Client: The target is a coil containing protein from an unclassified Caudoviricetes phage: MGNLPRYHHKADREFIKTSVSKLPVHWRKQVIDAYSDKYKETLYSEPNENMRENRARHFANAWLRGYVKKYQERYLQKPANNG

The starting nanobody, numbered sequentially, is: QVQLQESGGGLVQAGGSLRLSCAASGRTSSINAMGWFRKAPGKEREFVAAIELDGGRTYYADSVKGRFAFSRDNAKNTVYLQMNSLKPEDTAVYYCVAYEVPEDGYLISDVKRYWGQGTQVTVSS

Structure prediction before any mutation:
């Protein structure tokens, strides 16, 4: 329904939607595509079969969280009087 | 079932090059990515590289970026890994892997992997 990454874990949908909604609308498509790539990269590269999904979720979610934090720091939390 | 046949391994001096091949046969219609892992003695198996067969997107471990490069022959279900500037640390058995990644992104908990038998790469200093 919303713009969700093609590859993601369904338990993370609300986190993904909430995080992406904090970004400018014209960034969202490429961020969603990048999230999907981060998730899939771990599915290819993780040697431990039992950890693949957990590590893919962790990596992609951490990347998205960091991306949104950097946006907020650069554009929304300008240091006016407390840095 | 999917069968993978690796070739192209061997002995090479540091700084040299090798080209690995991996050919897939059998029930290959659902295979949509291929790649390589390697295992050195006393170490866990580690990821080297992968390529998506649709679109050609590649993924490389940081330790091989800029030195290793994929190519493929779509007509033969074969991928190649060109390995340049080889280092003694690259010494390992290299295993081809084929992936079956579901098209439904909402249910991707079940990525299947199929493994080859391995080919030895030895880089002497």
């Amino acid at each position: 329904m919303g713009n969700l990454p093609r590859y993601h874990h369904k338990a993370d949908r609300e986190f993904i939607k909430t995080s992406v909604s904090k970004l400018p609308v014209h960034w969202r498509k490429q961020v969603i595509d990048a999230y999907s790539d981060k998730y899939k990269e771990t599915l290819y590269s993780e040697p431990n079969e039992n950890m693949r999904e957990n590590r893919a979720r962790h990596f992609a979610n951490a990347w998205l969280r960091g991306y949104v934090k950097k946006y907020q720091e650069r554009y929304l939390q300008k240091p006016a009087n407390n840095g | 079932q999917v069968q993978l046949q690796e070739s192209g391994g061997g002995l090479v001096q540091a700084g040299g090059s090798l080209r690995l091949s991996c050919a897939a046969s059998g029930r290959t219609s659902s295979i949509n990515a291929m790649g390589w892992f390697r295992k050195a003695p006393g170490k866990e198996r580690e990821f080297v590289a992968a390529i998506e067969l649709d679109g050609g997107r590649t993924y490389y471990a940081d330790s091989v970026k800029g030195r290793f490069a994929f190519s493929r022959d779509n007509a033969k279900n074969t991928v190649y890994l060109q390995m340049n500037s080889l280092k003694p640390e690259d010494t390992a058995v290299y295993y081809c892997v084929a992936y079956e990644v579901p098209e439904d992104g909402y249910l991707i908990s079940d990525v299947k992997r199929y493994w080859g038998q391995g080919t030895q790469v030895t880089v002497s200093s």

Where does it sit?

Consultant: On the target's helical stretch around Asp37 to Glu53, including the loop at Glu46 and Pro47, and on a loop near its N-terminus. Binder Ala33, Phe47, Glu52, Tyr59 and Tyr99 gather around target Tyr44. All structures and binding changes here are computed, reflecting how a structure predictor rates each variant's interface, and none is measured.

Client: What do the binder substitutions Y106D and R113K do?

Consultant: Together they are predicted to be harmful. In CDR3, Asp106 trades the ring's contacts with target Leu4 and His8 for Lys10 and a salt bridge to Arg13. Lys113 loses arginine's salt bridge to target Glu49 and hydrogen bond to the Pro47 backbone.

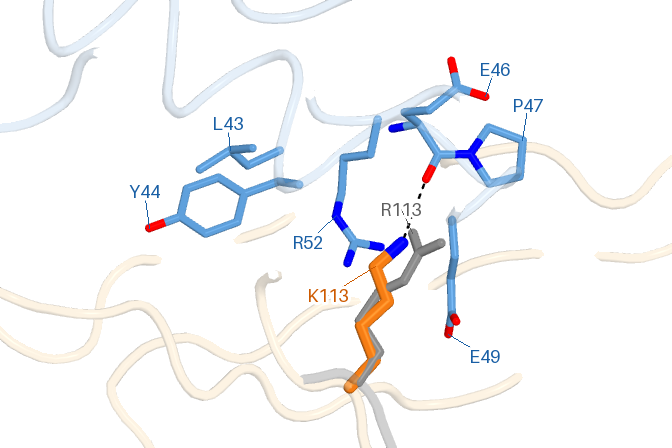
R113K near target Glu46, Pro47, Glu49 and Arg52, with the old side chain gray, the new orange and the target blue. These views use one predicted model apiece and draw its polar contacts as dashes; the discussion ignores those that don't recur across predictions.

Client: And R57I with Y106R?

Consultant: Expect this pair to hurt. Isoleucine cannot keep the salt bridge from CDR2's Arg57 to target Asp37, and Arg106 gives up target Leu4 and His8, merely grazing Arg13.

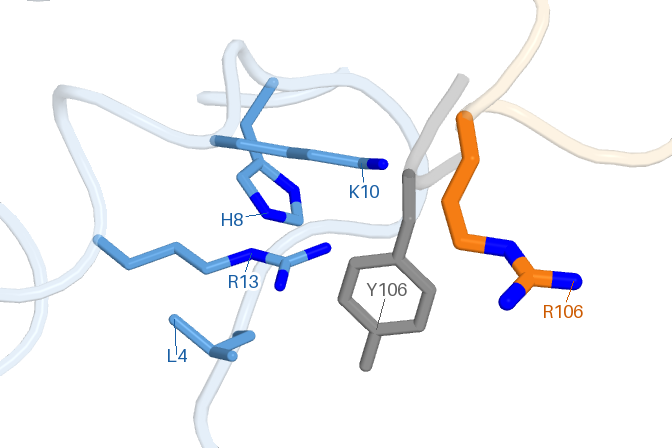
Y106R with target Leu4, His8, Lys10 and Arg13.

Client: What about G105Y and R113Y?

Consultant: They are predicted to be harmless, with no gain. Tyr105 only brushes target Arg6. Tyr113 loses the Glu49 salt bridge but hydrogen-bonds to the target backbone at Leu43, Tyr44 and Glu46 and lies against Pro47, which may compensate.

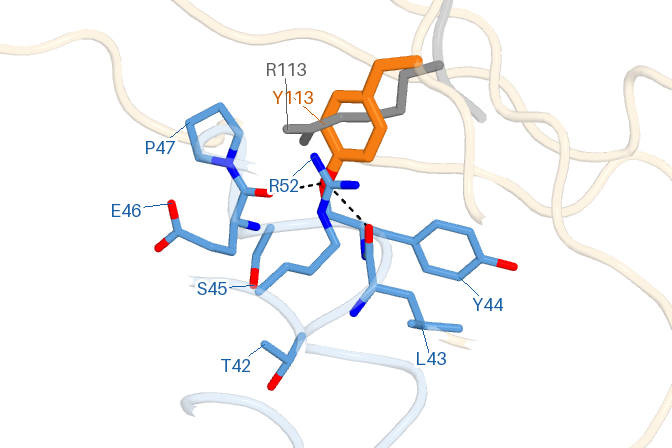
R113Y with target Leu43, Tyr44, Glu46 and Pro47.

Client: R57Y alone?

Consultant: That is expected to hurt. Tyr57 finds no lasting contact, suggesting that a ring cannot replace the positive charge facing target Asp37.

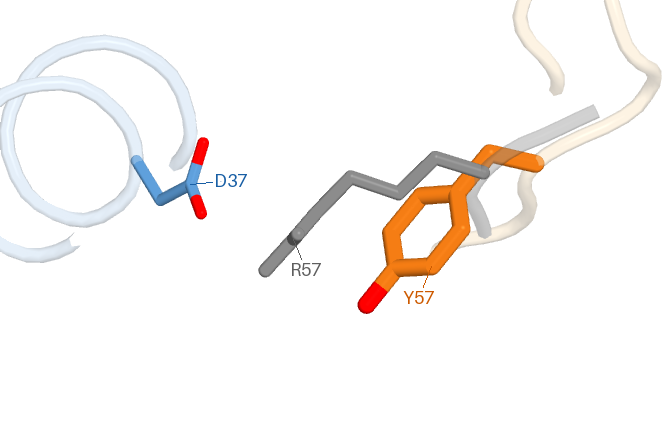
R57Y with target Asp37.

Client: How do V111I and R113Y fare?

Consultant: This variant is predicted to be helpful and becomes the best design so far. The larger Ile111 keeps target Leu43 and a backbone hydrogen bond to Arg52, and now reaches Tyr44. Tyr113 again engages the target backbone, while binder Trp115 meets Pro47. Fuller hydrophobic packing may explain the gain, though neither substitution is isolated.

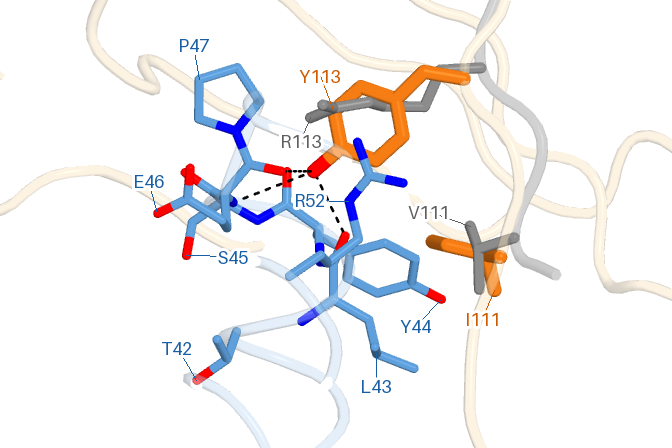
V111I and R113Y with target Leu43, Tyr44, Pro47 and Arg52.

Client: On that design, Y59R and S109N?

Consultant: They are expected to hurt badly, leaving no reliable binding pose. Tyr59 had hydrogen-bonded to target Lys40 and rested on Glu41 and Tyr44, while Ser109 sat against His9. Either loss could be responsible.

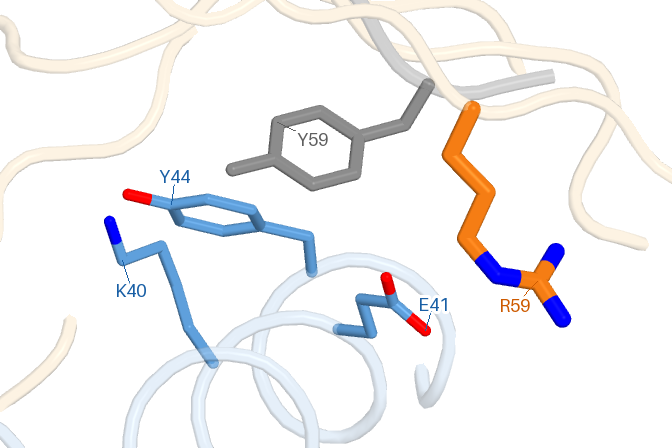
Y59R with target Lys40, Glu41 and Tyr44.

Client: What about R57E?

Consultant: The reversal is predicted to be very harmful. The salt bridge to target Asp37 disappears and the binder shifts, with Glu57 only skimming Lys22. Repulsion between acids is a plausible cause.

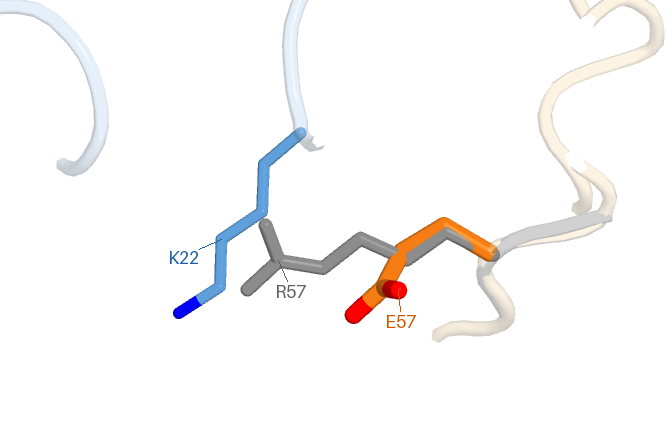
R57E near target Lys22, with the old binder overlaid on the new pose.

Client: S109P with Y113R?

Consultant: These are expected to hurt severely. No dependable pose emerges to replace the one with Ser109 on target His9 and Tyr113 along Leu43 to Pro47. Proline may distort CDR3, since the starting design accommodates Arg113.

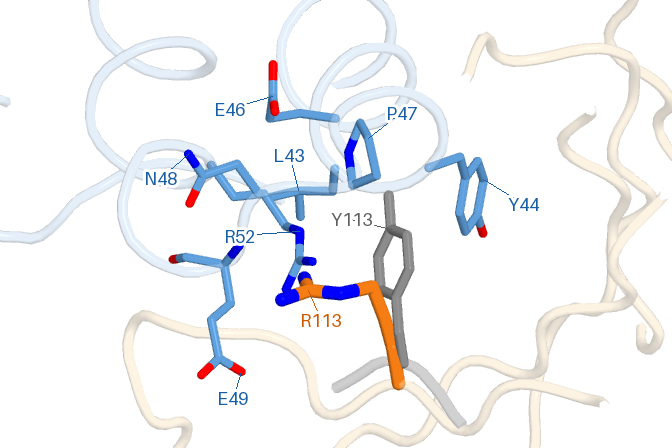
Y113R overlaid on the earlier pose, with target Glu46, Pro47 and Glu49.

Client: And Y106Q with Y113R?

Consultant: This pair is expected to help, and both carry forward alongside Ile111. Position 106 has little target contact with either side chain. Arg113 regains its salt bridge to target Glu49, and binder Asp110 forms one with target Arg52, so better charge pairing may contribute.

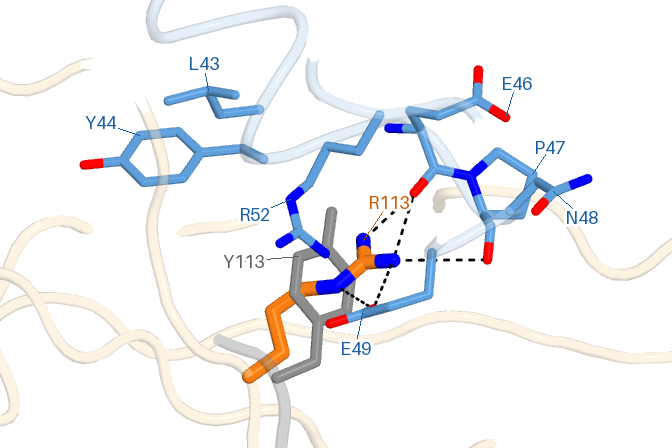
Y113R with target Glu46, Pro47, Glu49 and Arg52.

Client: What happens with Q106Y, L107V, S109V and I111V?

Consultant: The set is predicted to be strongly harmful. Tyr106 gains target Met1 and Leu4, but Val107 moves from His8 to Lys10, Val109 loses His9 and a backbone hydrogen bond to Tyr39, and Val111 loses Tyr44. Binder Ile108 also loses its backbone pairing with target Arg6 and His8, suggesting that CDR3 slips out of register.

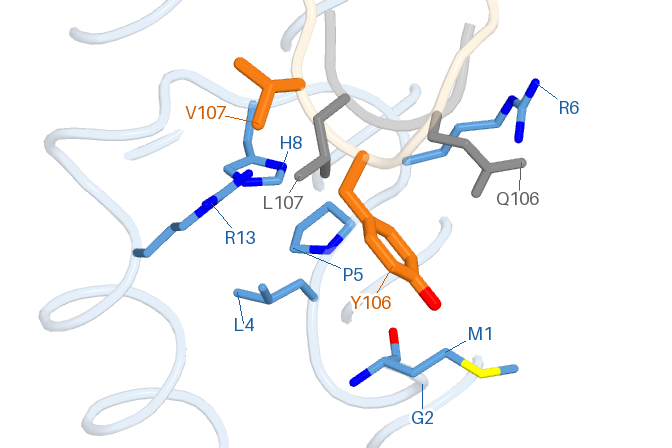
Q106Y and L107V near target Leu4, Arg6 and His8, with the old binder overlaid on the new pose.

Client: D110N by itself?

Consultant: In this design it is expected to hurt greatly. The neutral amide loses the salt bridge to target Arg52, the pose moves, and binder Ile108 separates from target Arg6. The charge may have been steadying CDR3 here.

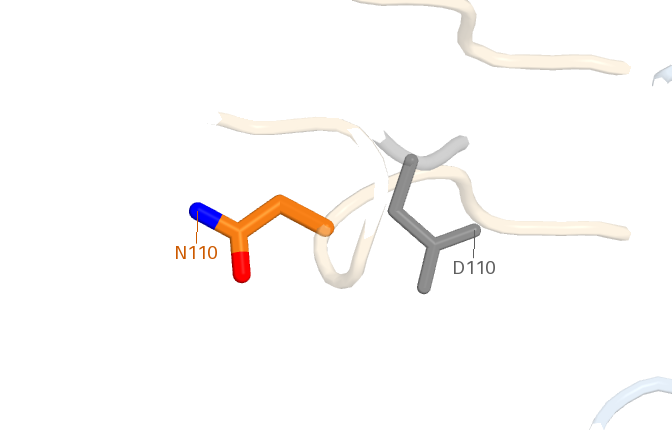
D110N, with the old binder overlaid on the new pose and no target residue close enough to draw.

Client: A33V with L107R?

Consultant: Those are predicted to be harmful. Val33 in CDR1 still meets target Tyr44, but Arg107 loses leucine's contact with His8, and binder Ile108 loses its backbone pairing. A positive charge may suit the target's basic N-terminal loop poorly.

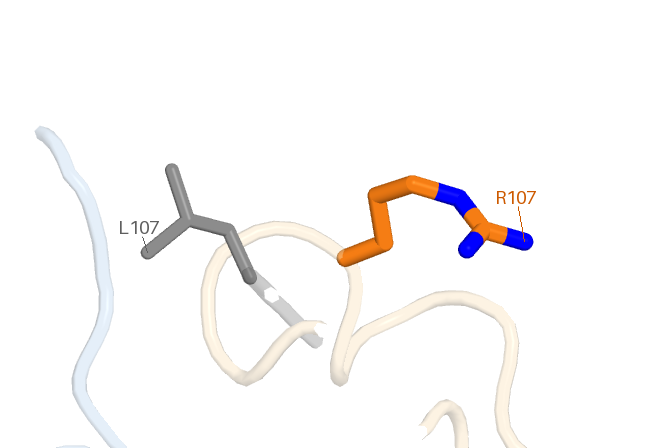
L107R, with the old binder overlaid on the new pose and no target residue close enough to draw.

Client: How about G105D and R113T?

Consultant: They are predicted to be harmless, though no improvement. Asp105, like glycine, hardly reaches target Arg6. Thr113 exchanges the Glu49 salt bridge and its bonds to the target backbone for a hydrogen bond and packing with Arg52. Binder Arg57 also gains a salt bridge to target Glu41, perhaps offsetting the loss.

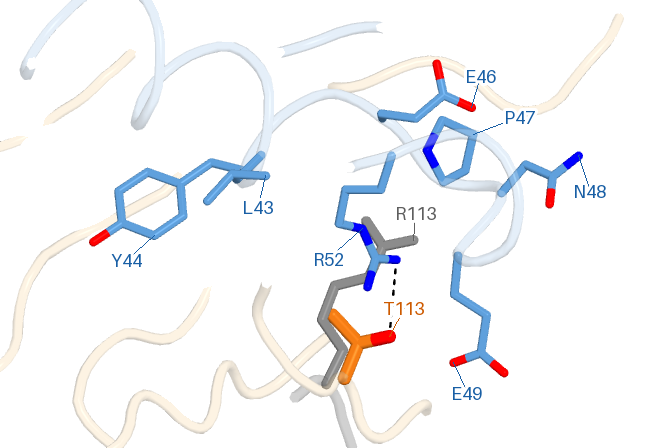
R113T with target Glu46, Pro47, Glu49 and Arg52.

Client: N32D and G55D?

Consultant: Little change is expected. Position 32 only skirts the target, near Tyr7, and position 55 in CDR2 makes no stable contact, so the new charges probably lack partners.

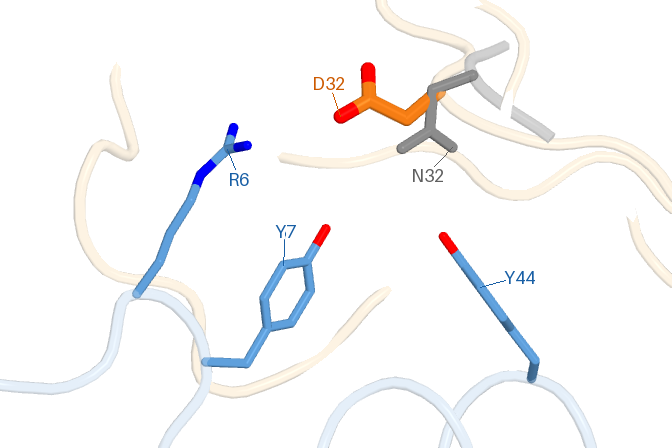
N32D with target Arg6, Tyr7 and Tyr44.

Client: What does A33V do alone?

Consultant: It is expected to hurt. Both alanine and valine touch target Tyr44, and the contacts don't explain the drop.

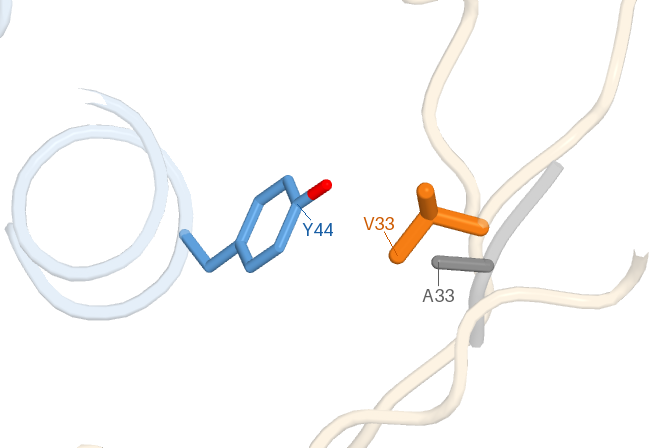
A33V with target Tyr44.

Client: And N32Q, A33V, G105D and D110N together?

Consultant: The combination is predicted to be helpful, and all four enter the best design so far, although A33V and D110N are each unfavorable alone. Gln32 and Asp105 make no firm contact, Val33 stays on target Tyr44, and Asn110 gives up the Arg52 salt bridge but also removes a negative charge beside Glu53. Binder Arg57 gains target Glu41, and binder Pro102 makes a backbone hydrogen bond to Arg6. The effects evidently depend on context, and no single substitution earns the credit.

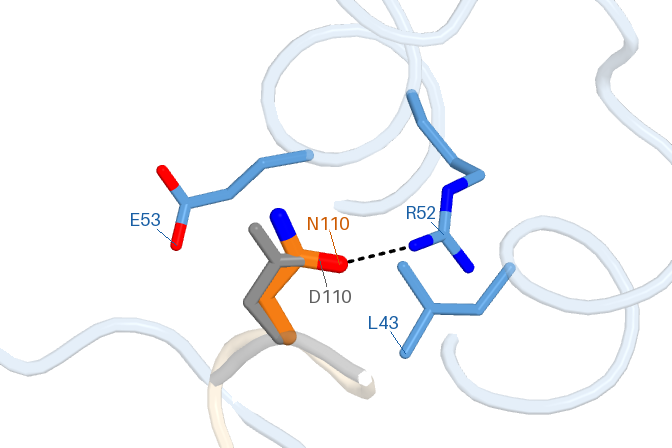
D110N with target Leu43, Arg52 and Glu53.

Client: S109N with N110M?

Consultant: The pair is predicted to be highly harmful, with no trustworthy pose. Ser109 had touched target His9 and hydrogen-bonded to Tyr39 and Glu53, whereas Asn110 made only glancing contacts. That suggests a poor fit for asparagine at 109, though methionine may contribute.

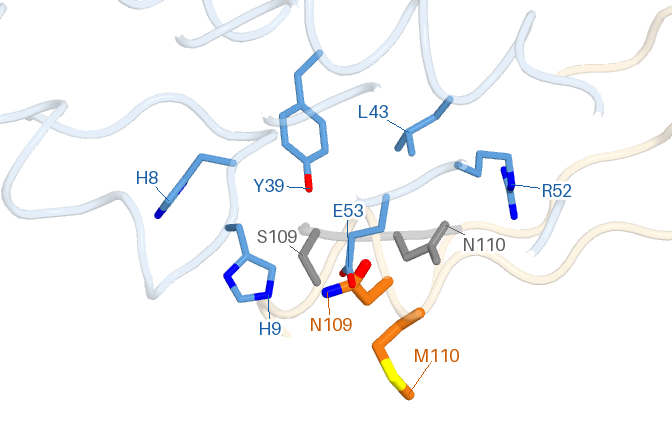
S109N and N110M overlaid on the earlier pose, with target His9, Tyr39, Arg52 and Glu53.

Client: What about L107Y?

Consultant: It is expected to help, and it is kept. Tyrosine retains leucine's contacts with target Arg6 and His8 and extends to Leu4 and Pro5. The broad ring probably covers this loop better, outweighing the loss of binder Pro102's hydrogen bond.

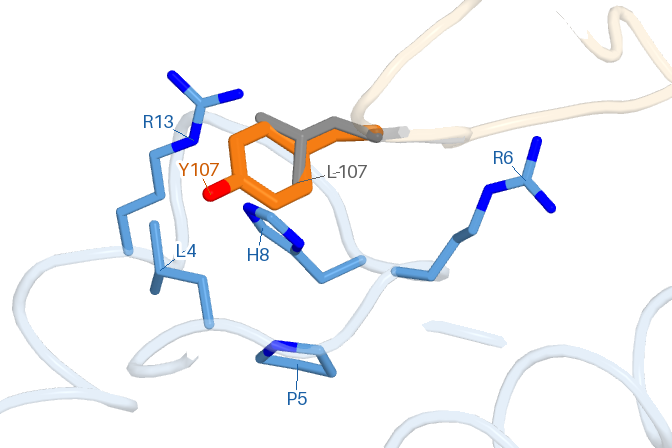
L107Y with target Leu4, Pro5, Arg6 and His8.

Client: Which design is best overall?

Consultant: That one, with a confidently modelled interface and predicted binding far better than the start's. It carries N32Q, A33V, G105D, Y106Q, L107Y, D110N and V111I: QVQLQESGGGLVQAGGSLRLSCAASGRTSSIQVMGWFRKAPGKEREFVAAIELDGGRTYYADSVKGRFAFSRDNAKNTVYLQMNSLKPEDTAVYYCVAYEVPEDDQYISNIKRYWGQGTQVTVSS

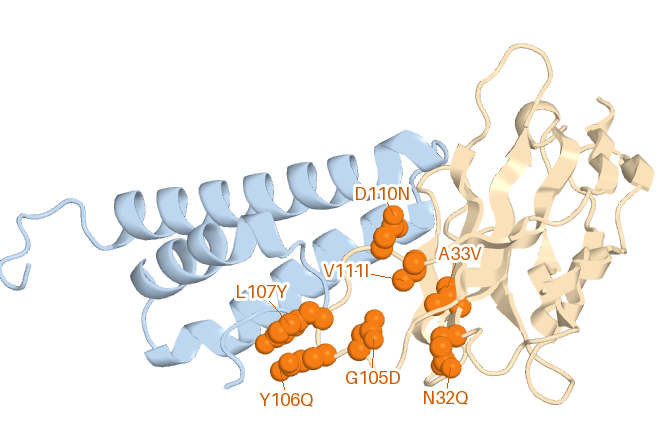
The final complex, with the target pale blue, the binder pale orange and side chains differing from the start as orange spheres.

Client: So what does this target want from a binder?

Consultant: The predictions favor surrounding target Tyr44 with the binder's aromatic Phe47, Tyr59 and Tyr99, with Ile111 bridging it and Leu43, and binder Glu52 pairing with target Lys40. They favor arginine at 57, facing target Asp37 and Glu41; isoleucine, tyrosine and especially glutamate fare worse.

Along the target's N-terminal loop, they favor an aromatic at 107, intact backbone pairing from Ile108, and the small, polar Ser109. Every variant replacing that serine fares much worse, though always alongside other substitutions. Position 113 is more tolerant: arginine reaches target Glu49, but tyrosine and threonine find other contacts.

The predictions argue against a charge at 106 or 107, though that evidence comes from paired substitutions, and against introducing Val33 or Asn110 alone, since they are favorable only as part of a larger set.